Mutating a minibinder against a PadR family regulator

The target was a PadR family DNA-binding transcriptional regulator from Bacillales.

Target sequence: MKEMLPLTEAFYYILIVLYTEPSHGYGIMQDTEKRSGGRVKIGAGTLYTALNTLLNKGLIELYPVPEGTDARRKMYAITEMGKQVVEAEVARLEELVQVGRQALITNKR

Starting binder: SELVRQVRDQVEDAEDLSEEMGDYGGVSPDLKREIARIRREFDAFDAISSGLSAAELQRQADVLFAQLKSYFEKLDRAAAQ

Predicted complex (target, then binder):
């Protein structure tokens, strides 16, 4: 778990998107851009490289699609390990923010 | 073989993204034709792959990889407008 931290921004946003609900590749690209206010745009090649890495690490998995949908459309879901990694990264970032804010407050005084 | 599987996975990824983008009107007829051609070329490669030497297998896989790389770049441009 700790050896997977820190996450790149691409891994972070992919896992955050999938933390809320399963999604397909284009949906992950769109939601990442929306959540980042346009700052983070994952390209198609980067997306599928990252998805393959996250699959191999067991942080995400292929999600079963309902019968009668296009069977070739891959959906992804976050795993329990993936949720734990996201939660650990959020905790790490919270510590960094608290330490940084404390230092900034001290210097302004 | 591992190489054929890698090419197949990329063809499927390209098809999936193209279909997903197409649901929102973002894929031109030319791009739809291009991915269909890439699929046909992969299927032909797959059909003969067990009889190819390692060198020929790699050479044909590299041709498909180059086509897929170019196709992904076109999809990225289409997504950006």
């Amino acid at each position: 778990m700790k050896e997977m931290l820190p996450l790149t921004e691409a891994f972070y946003y992919i896992l955050i998107v999938l933390y809320t609900e399963p999604s397909h590749g284009y949906g992950i690209m769109q939601d990442t851009e929306k959540r980042s206010g346009g700052r983070v745009k994952i390209g198609a090649g980067t997306l599928y490289t990252a998805l393959n890495t996250l699959l191999n690490k067991g942080l995400i998995e292929l999600y079963p699609v309902p019968e009668g949908t296009d069977a070739r459309r891959k959906m992804y879901a976050i795993t329990e390990m993936g949720k734990q990694v996201v939660e650990a990264e959020v905790a790490r970032l919270e510590e960094l923010v608290q330490v940084g804010r404390q230092a900034l407050i001290t210097n302004k005084r | 073989s591992e190489l054929v599987r890698q090419v197949r996975d990329q063809v499927e990824d390209a098809e999936d993204l193209s279909e997903e983008m197409g649901d929102y009107g973002g894929v031109s007829p030319d791009l739809k034709r291009e991915i269909a051609r890439i699929r046909r070329e992969f299927d032909a490669f797959d059909a003969i792959s067990s009889g190819l030497s390692a060198a020929e297998l790699q050479r044909q896989a590299d041709v498909l990889f180059a086509q897929l790389k170019s196709y992904f770049e076109k999809l990225d441009r289409a997504a950006a407008q």

All structures and binding outcomes here were predicted by computation, and none was measured in an assay.

1. The first step mutated binder Tyr24 to Leu in helix 1, where the tyrosine rested against target Tyr26. Predicted binding with this mutation held, and the starting design remained the template. The variant could not be placed reliably on the target, so its contacts offered no explanation.

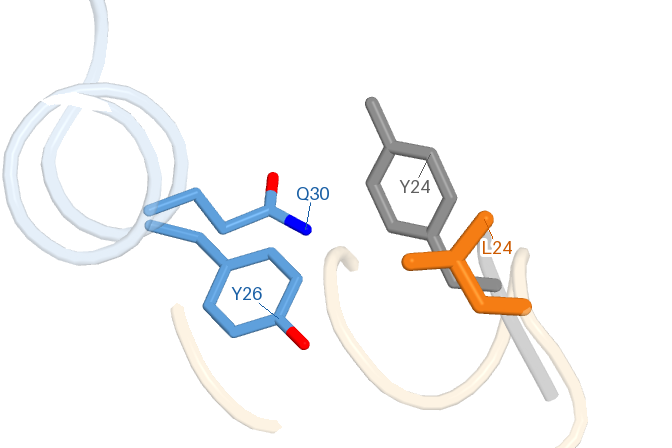
Tyr24 to Leu near target Tyr26 and Gln30, with the old side chain gray, the new one orange and target residues blue. In every panel, a dashed line is a polar contact in that particular model; the description keeps to bonds found in a majority of the models.

2. Two helix 1 mutations came together, Asp16 to Ser and Met21 to Gln. The aspartate only grazed target Arg72, Arg73 and Lys74, while the methionine lay against target Tyr26. Our model suggested that the pair did not affect recognition, so neither was kept. Ser16 met target Arg73 and hydrogen-bonded to the Lys74 backbone, and Gln21 still reached Tyr26, which may be why little changed.

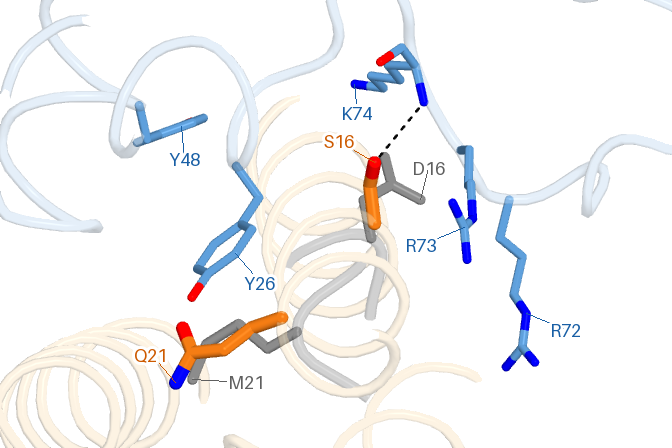
Asp16 to Ser and Met21 to Gln, with target Tyr26, Arg73 and Lys74.

3. Glu20 to Asp was paired with Phe72 to Asn in helix 3. Glu20 touched target His24 and Tyr26, hydrogen-bonding to the histidine and to the tyrosine's backbone, and Phe72 leaned on target Tyr48. With both in place, computed binding stayed level, and the template stood. Asp20 formed a salt bridge with target Arg73 and Asn72 touched target Ala44, but binder Asp13 lost its bridge to target Lys74. Gains and losses may have cancelled.

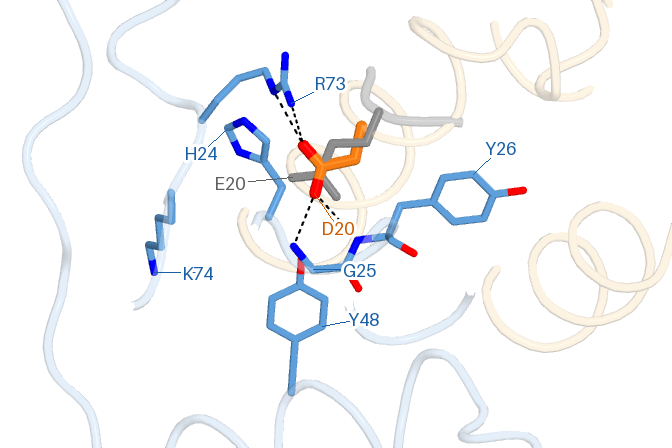
Glu20 to Asp, with target His24, Gly25, Tyr26 and Arg73.

4. Next came Glu20 to Tyr, replacing the same glutamate beside target His24 and Tyr26. What this did, basically, was boost predicted binding greatly, and the variant became the template. Tyr20 lay against target His24, Arg73 and Lys74 and hydrogen-bonded to the Lys74 backbone, while binder Asp16 gained a hydrogen bond to target Tyr48. The broad ring probably covered these loop residues better than either acid, while still offering a polar tip.

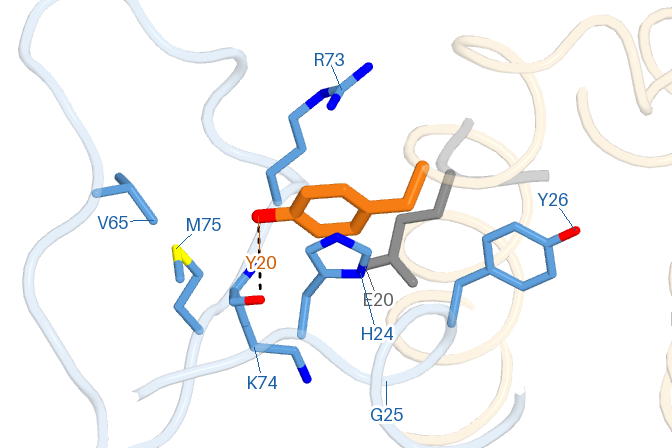
Glu20 to Tyr, with target His24, Arg73 and Lys74.

5. This step combined Asp9 to Gln with Asp16 to Ser. Asp9, in helix 1, had no consistent partner, whereas Asp16 hydrogen-bonded to target Tyr48 and the Lys74 backbone. Modelled binding held, and the pair was dropped. Gln9 reached target Asn52 and Ser16 kept the backbone bond, but binder Leu17 lost target Met29 and Ala44, perhaps making an even trade.

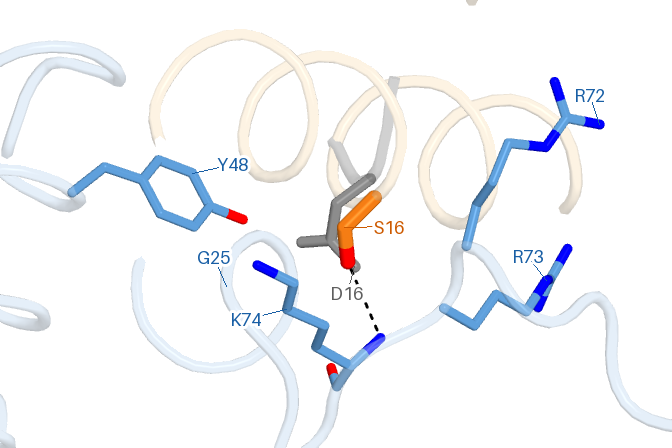
Asp16 to Ser, with target Tyr48 and Lys74.

6. Leu17 to Tyr changed a helix 1 residue nestled among target Tyr26, Met29, Ala44 and Tyr48. Our model suggested that this severely hindered recognition, so leucine stayed. No dependable bound structure emerged, but a bigger side chain with a hydroxyl plausibly fitted this largely hydrophobic patch poorly.

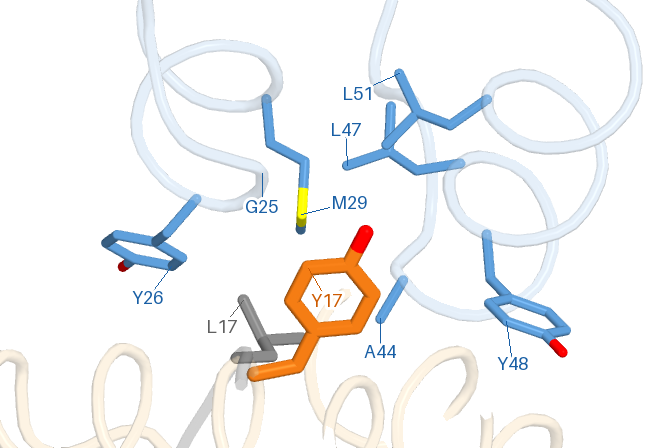
Leu17 to Tyr, with target Tyr26, Met29, Ala44 and Tyr48.

7. Gly26 to Leu altered a binder loop position that had no lasting contact with the target. With it in place, predicted binding rose, and the mutation joined the template. Leu26 settled against target Tyr26, although binder Asp76 stopped packing against target Ala44. The likely benefit was extra nonpolar cover for the aromatic ring, which glycine could not supply.

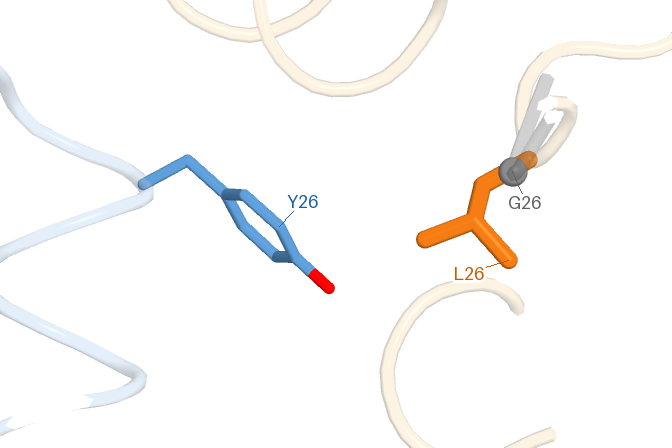
Gly26 to Leu beside target Tyr26.

8. Asp16 to Ser was tried with Tyr20 to Asn. Both old residues hydrogen-bonded to the target's Lys74 backbone, with Asp16 also bonding to Tyr48 and Tyr20 covering His24 and Arg73. What the pair did was sharply reduce computed binding, and it was discarded. Ser16 bonded to the target backbone at Arg72 and Lys74, while Asn20 touched only His24. Since Ser16 had appeared in two neutral variants, losing the ring seemed the likelier cause, though this step did not isolate it.

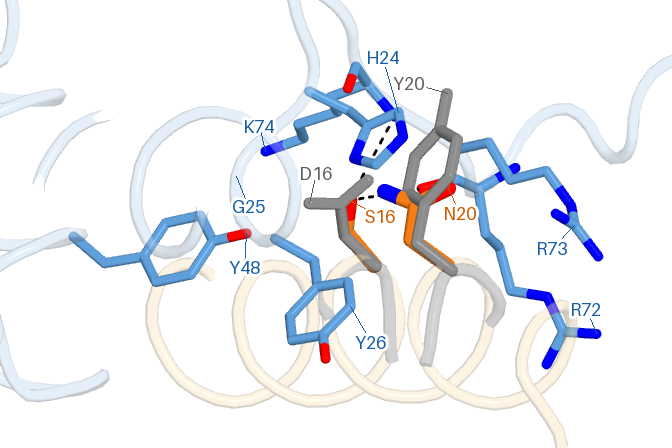
Tyr20 to Asn and Asp16 to Ser, with target His24, Tyr48, Arg73 and Lys74.

9. Glu15 to Asp and Leu17 to Ala shortened two helix 1 side chains, one touching target Arg72 and the other sitting in the hydrophobic patch. Predicted binding worsened greatly, leaving the template unchanged. The variant's placement was uncertain. Alanine may have left the patch underfilled, but the two effects could not be separated.

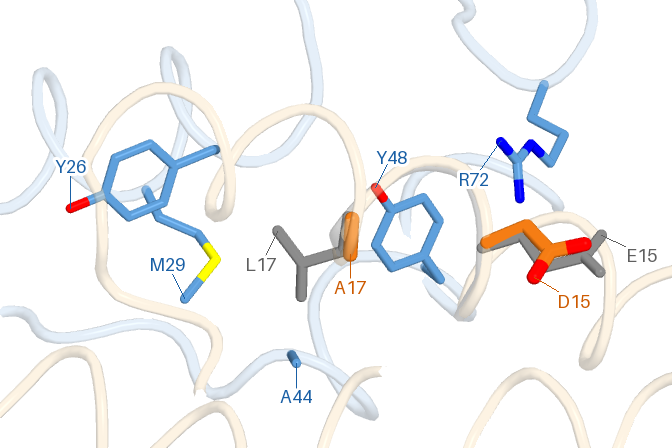
Leu17 to Ala and Glu15 to Asp, laid onto the template's pose, with target Tyr26, Met29, Tyr48 and Arg72.

10. Asp13 to Arg reversed the charge of a helix 1 residue that lay against target Tyr48 and formed a salt bridge with Lys74. Our model suggested that this strongly hindered recognition, so Asp13 was retained. There was no trustworthy complex to inspect, but a long, positive side chain would probably have replaced attraction to the lysine with repulsion.

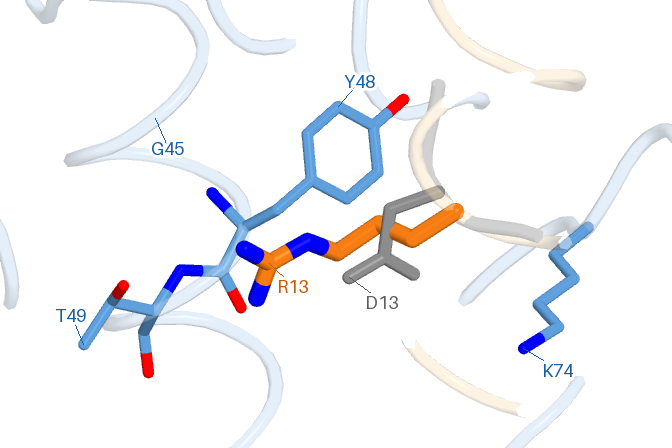
Asp13 to Arg, with target Tyr48 and Lys74.

11. Asp16 to Tyr replaced the residue whose hydrogen bonds linked target Tyr48 and the Lys74 backbone. With tyrosine there, predicted binding fell steeply, and the template stood. The model found no convincing bound arrangement. Given that serine had been tolerated in some variants, this spot probably had room only for a small side chain.

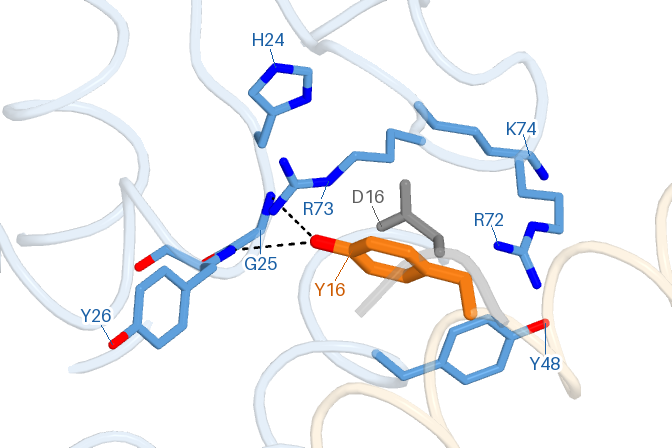
Asp16 to Tyr, with target Tyr48, Arg73 and Lys74.

12. Asp9 to Thr came with Glu19 to Leu. Asp9 had no regular contact, while Glu19, in helix 1, formed salt bridges with target Arg72 and Arg73 but sat near the like-charged Asp70. Basically, the pair boosted modelled binding, and both entered the template. Leu19 kept the packing on all three loop residues and a backbone hydrogen bond to Arg73. Thr9 brushed target Asn52, to which binder Asp13 gained a hydrogen bond. Relief of repulsion may have outweighed the lost bridges, but neither mutation was tested alone.

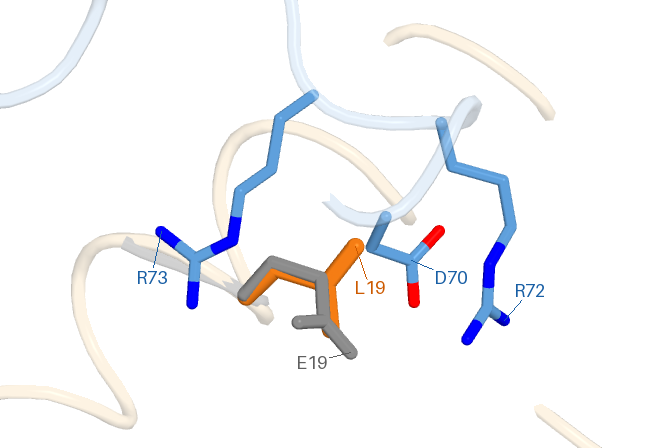
Glu19 to Leu, with target Asp70, Arg72 and Arg73.

13. Glu15 to Gln removed the charge from a side chain resting on target Arg72. Predicted binding held, and the template kept its glutamate. Gln15 only skimmed Arg72, and binder Leu19 lost touch with target Asp70, suggesting that neither contact contributed much.

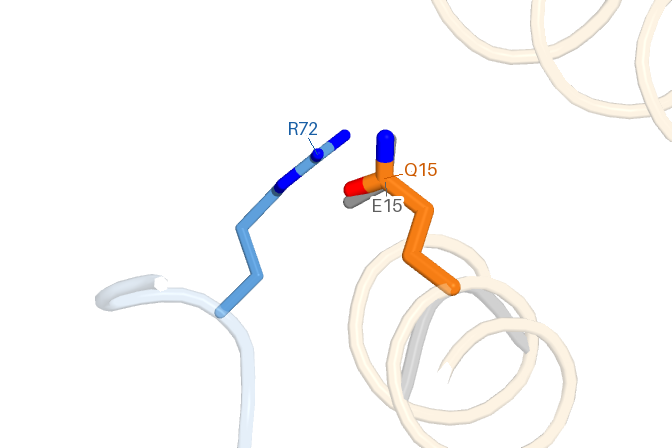
Glu15 to Gln beside target Arg72.

14. Phe72 to Leu changed the helix 3 residue that by then lay over target Ala44 and Gly45. Our model suggested that recognition was essentially unaffected, and Phe72 stayed. Leucine kept only the Ala44 contact, so an aromatic ring appeared dispensable, in line with step 3.

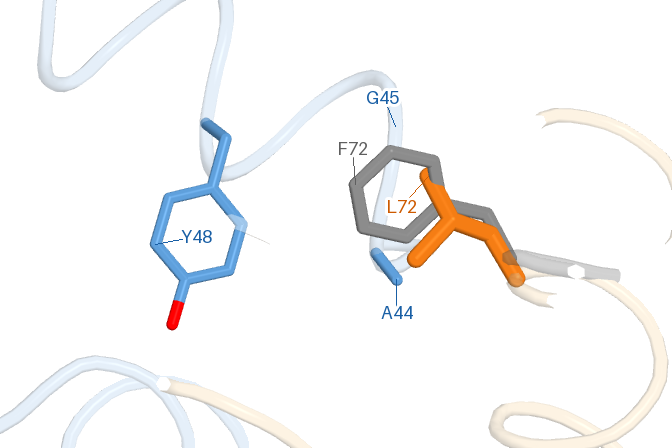
Phe72 to Leu, with target Ala44, Gly45 and Tyr48.

15. Leu17 to Glu was combined with Asp23 to Pro. Leu17 occupied the hydrophobic patch, and Asp23, late in helix 1, formed a salt bridge with target Arg73. With these in place, computed binding fell a long way, and neither was kept. No reliable pose was available. Burying a charge could have been costly, as could losing the bridge or straining the helix with proline.

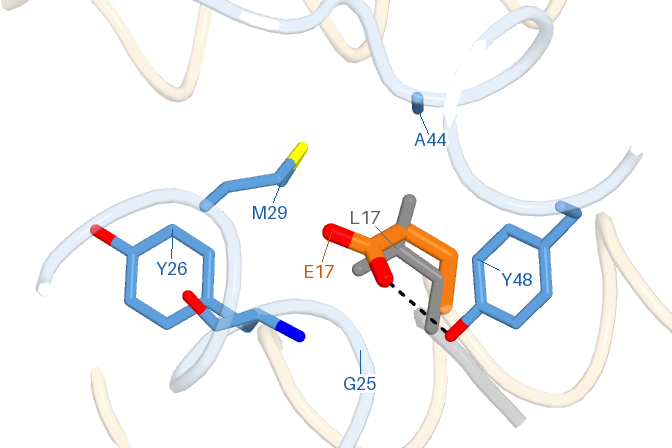
Leu17 to Glu, with target Tyr26, Met29, Ala44 and Tyr48.

16. Leu17 to Phe, in the same patch, accompanied Asp76 to Gln in helix 3. Asp76 touched target Gly43 and Ala44 and hydrogen-bonded to the Ala44 backbone. What the pair did was reduce predicted binding, so it was set aside. Phe17 kept leucine's partners and added target Gly25, Gln76 kept the hydrogen bond but packed only against Gly43, and binder Leu26 lost target Tyr26. The larger ring may have disturbed neighboring packing, though Gln76 could have shared the blame.

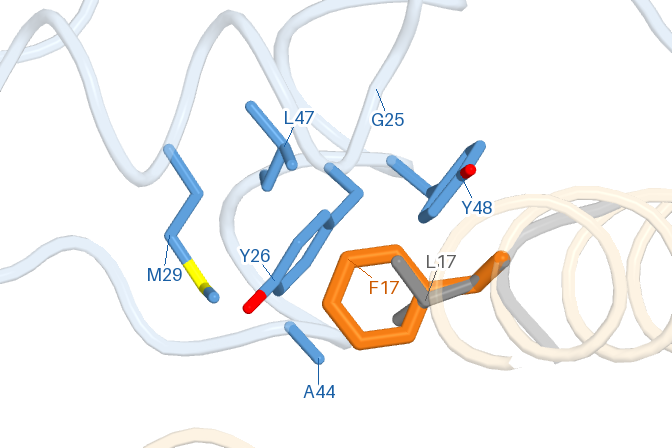
Leu17 to Phe, with target Gly25, Tyr26, Met29 and Tyr48.

17. Leu19 to Val shortened the side chain lying along target Asp70, Arg72 and Arg73. Modelled binding held, and Leu19 remained. Valine lost the Asp70 contact and the backbone hydrogen bond but still met both arginines, which was apparently enough.

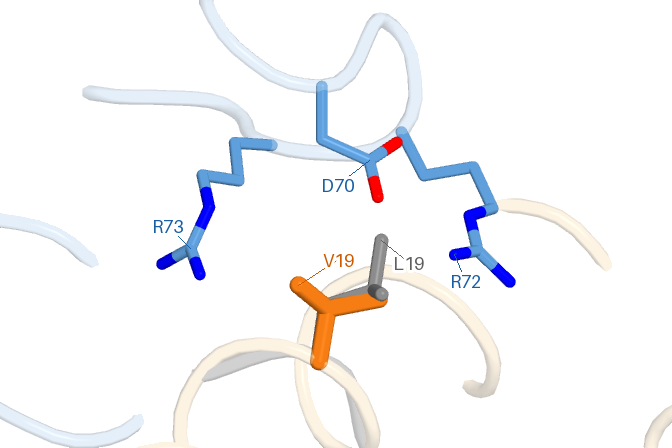
Leu19 to Val, with target Asp70, Arg72 and Arg73.

18. Thr9 to Ser was paired with Leu26 to Arg. Thr9 just reached target Asn52, and Leu26 rested on target Tyr26. Our model suggested no real effect on recognition, so the template stood. Ser9 still brushed Asn52, Arg26 hydrogen-bonded to Tyr26, and binder Glu15 gained a salt bridge with target Arg72. These polar contacts may have made up for the lost packing.

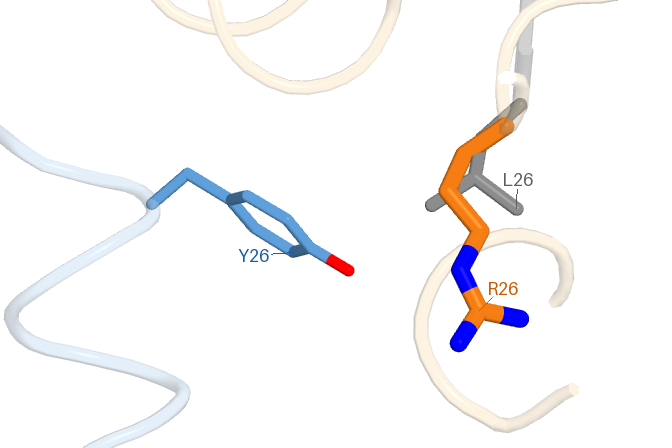
Leu26 to Arg beside target Tyr26.

The best design overall was the template from step 12, carrying Asp9 to Thr, Glu19 to Leu, Glu20 to Tyr and Gly26 to Leu. It was predicted to bind far better than the start, with a confidently modelled interface.

Final binder: SELVRQVRTQVEDAEDLSLYMGDYGLVSPDLKREIARIRREFDAFDAISSGLSAAELQRQADVLFAQLKSYFEKLDRAAAQ

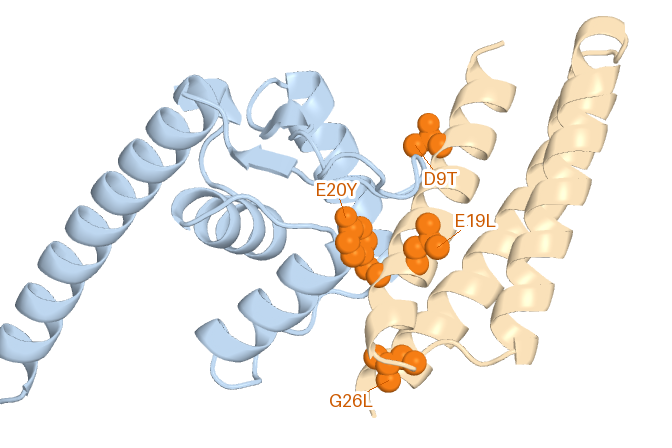
The final complex, with the target pale blue, the binder pale orange and side chains that differ from the start as orange spheres.

For this target, the predictions favored an interface carried by binder helix 1. That meant leucine at 17 for the patch of target Tyr26, Met29, Ala44 and Tyr48, tyrosine at 20 against target His24 and Arg73, an acid at 13 facing target Lys74, and a small hydrogen-bonding residue at 16. They also favored a side chain at loop position 26 long enough to reach target Tyr26 and, less certainly, an uncharged aliphatic residue at 19 near target Asp70. Binder positions 9 and 72 looked tolerant, and the charge at 15 seemed optional.

The clearest things to avoid, by the same predictions, were arginine at 13 and tyrosine at 16 or 17. Every variant that replaced Leu17 or Tyr20 lost predicted binding, so although most carried a second mutation, those two residues looked best left in place.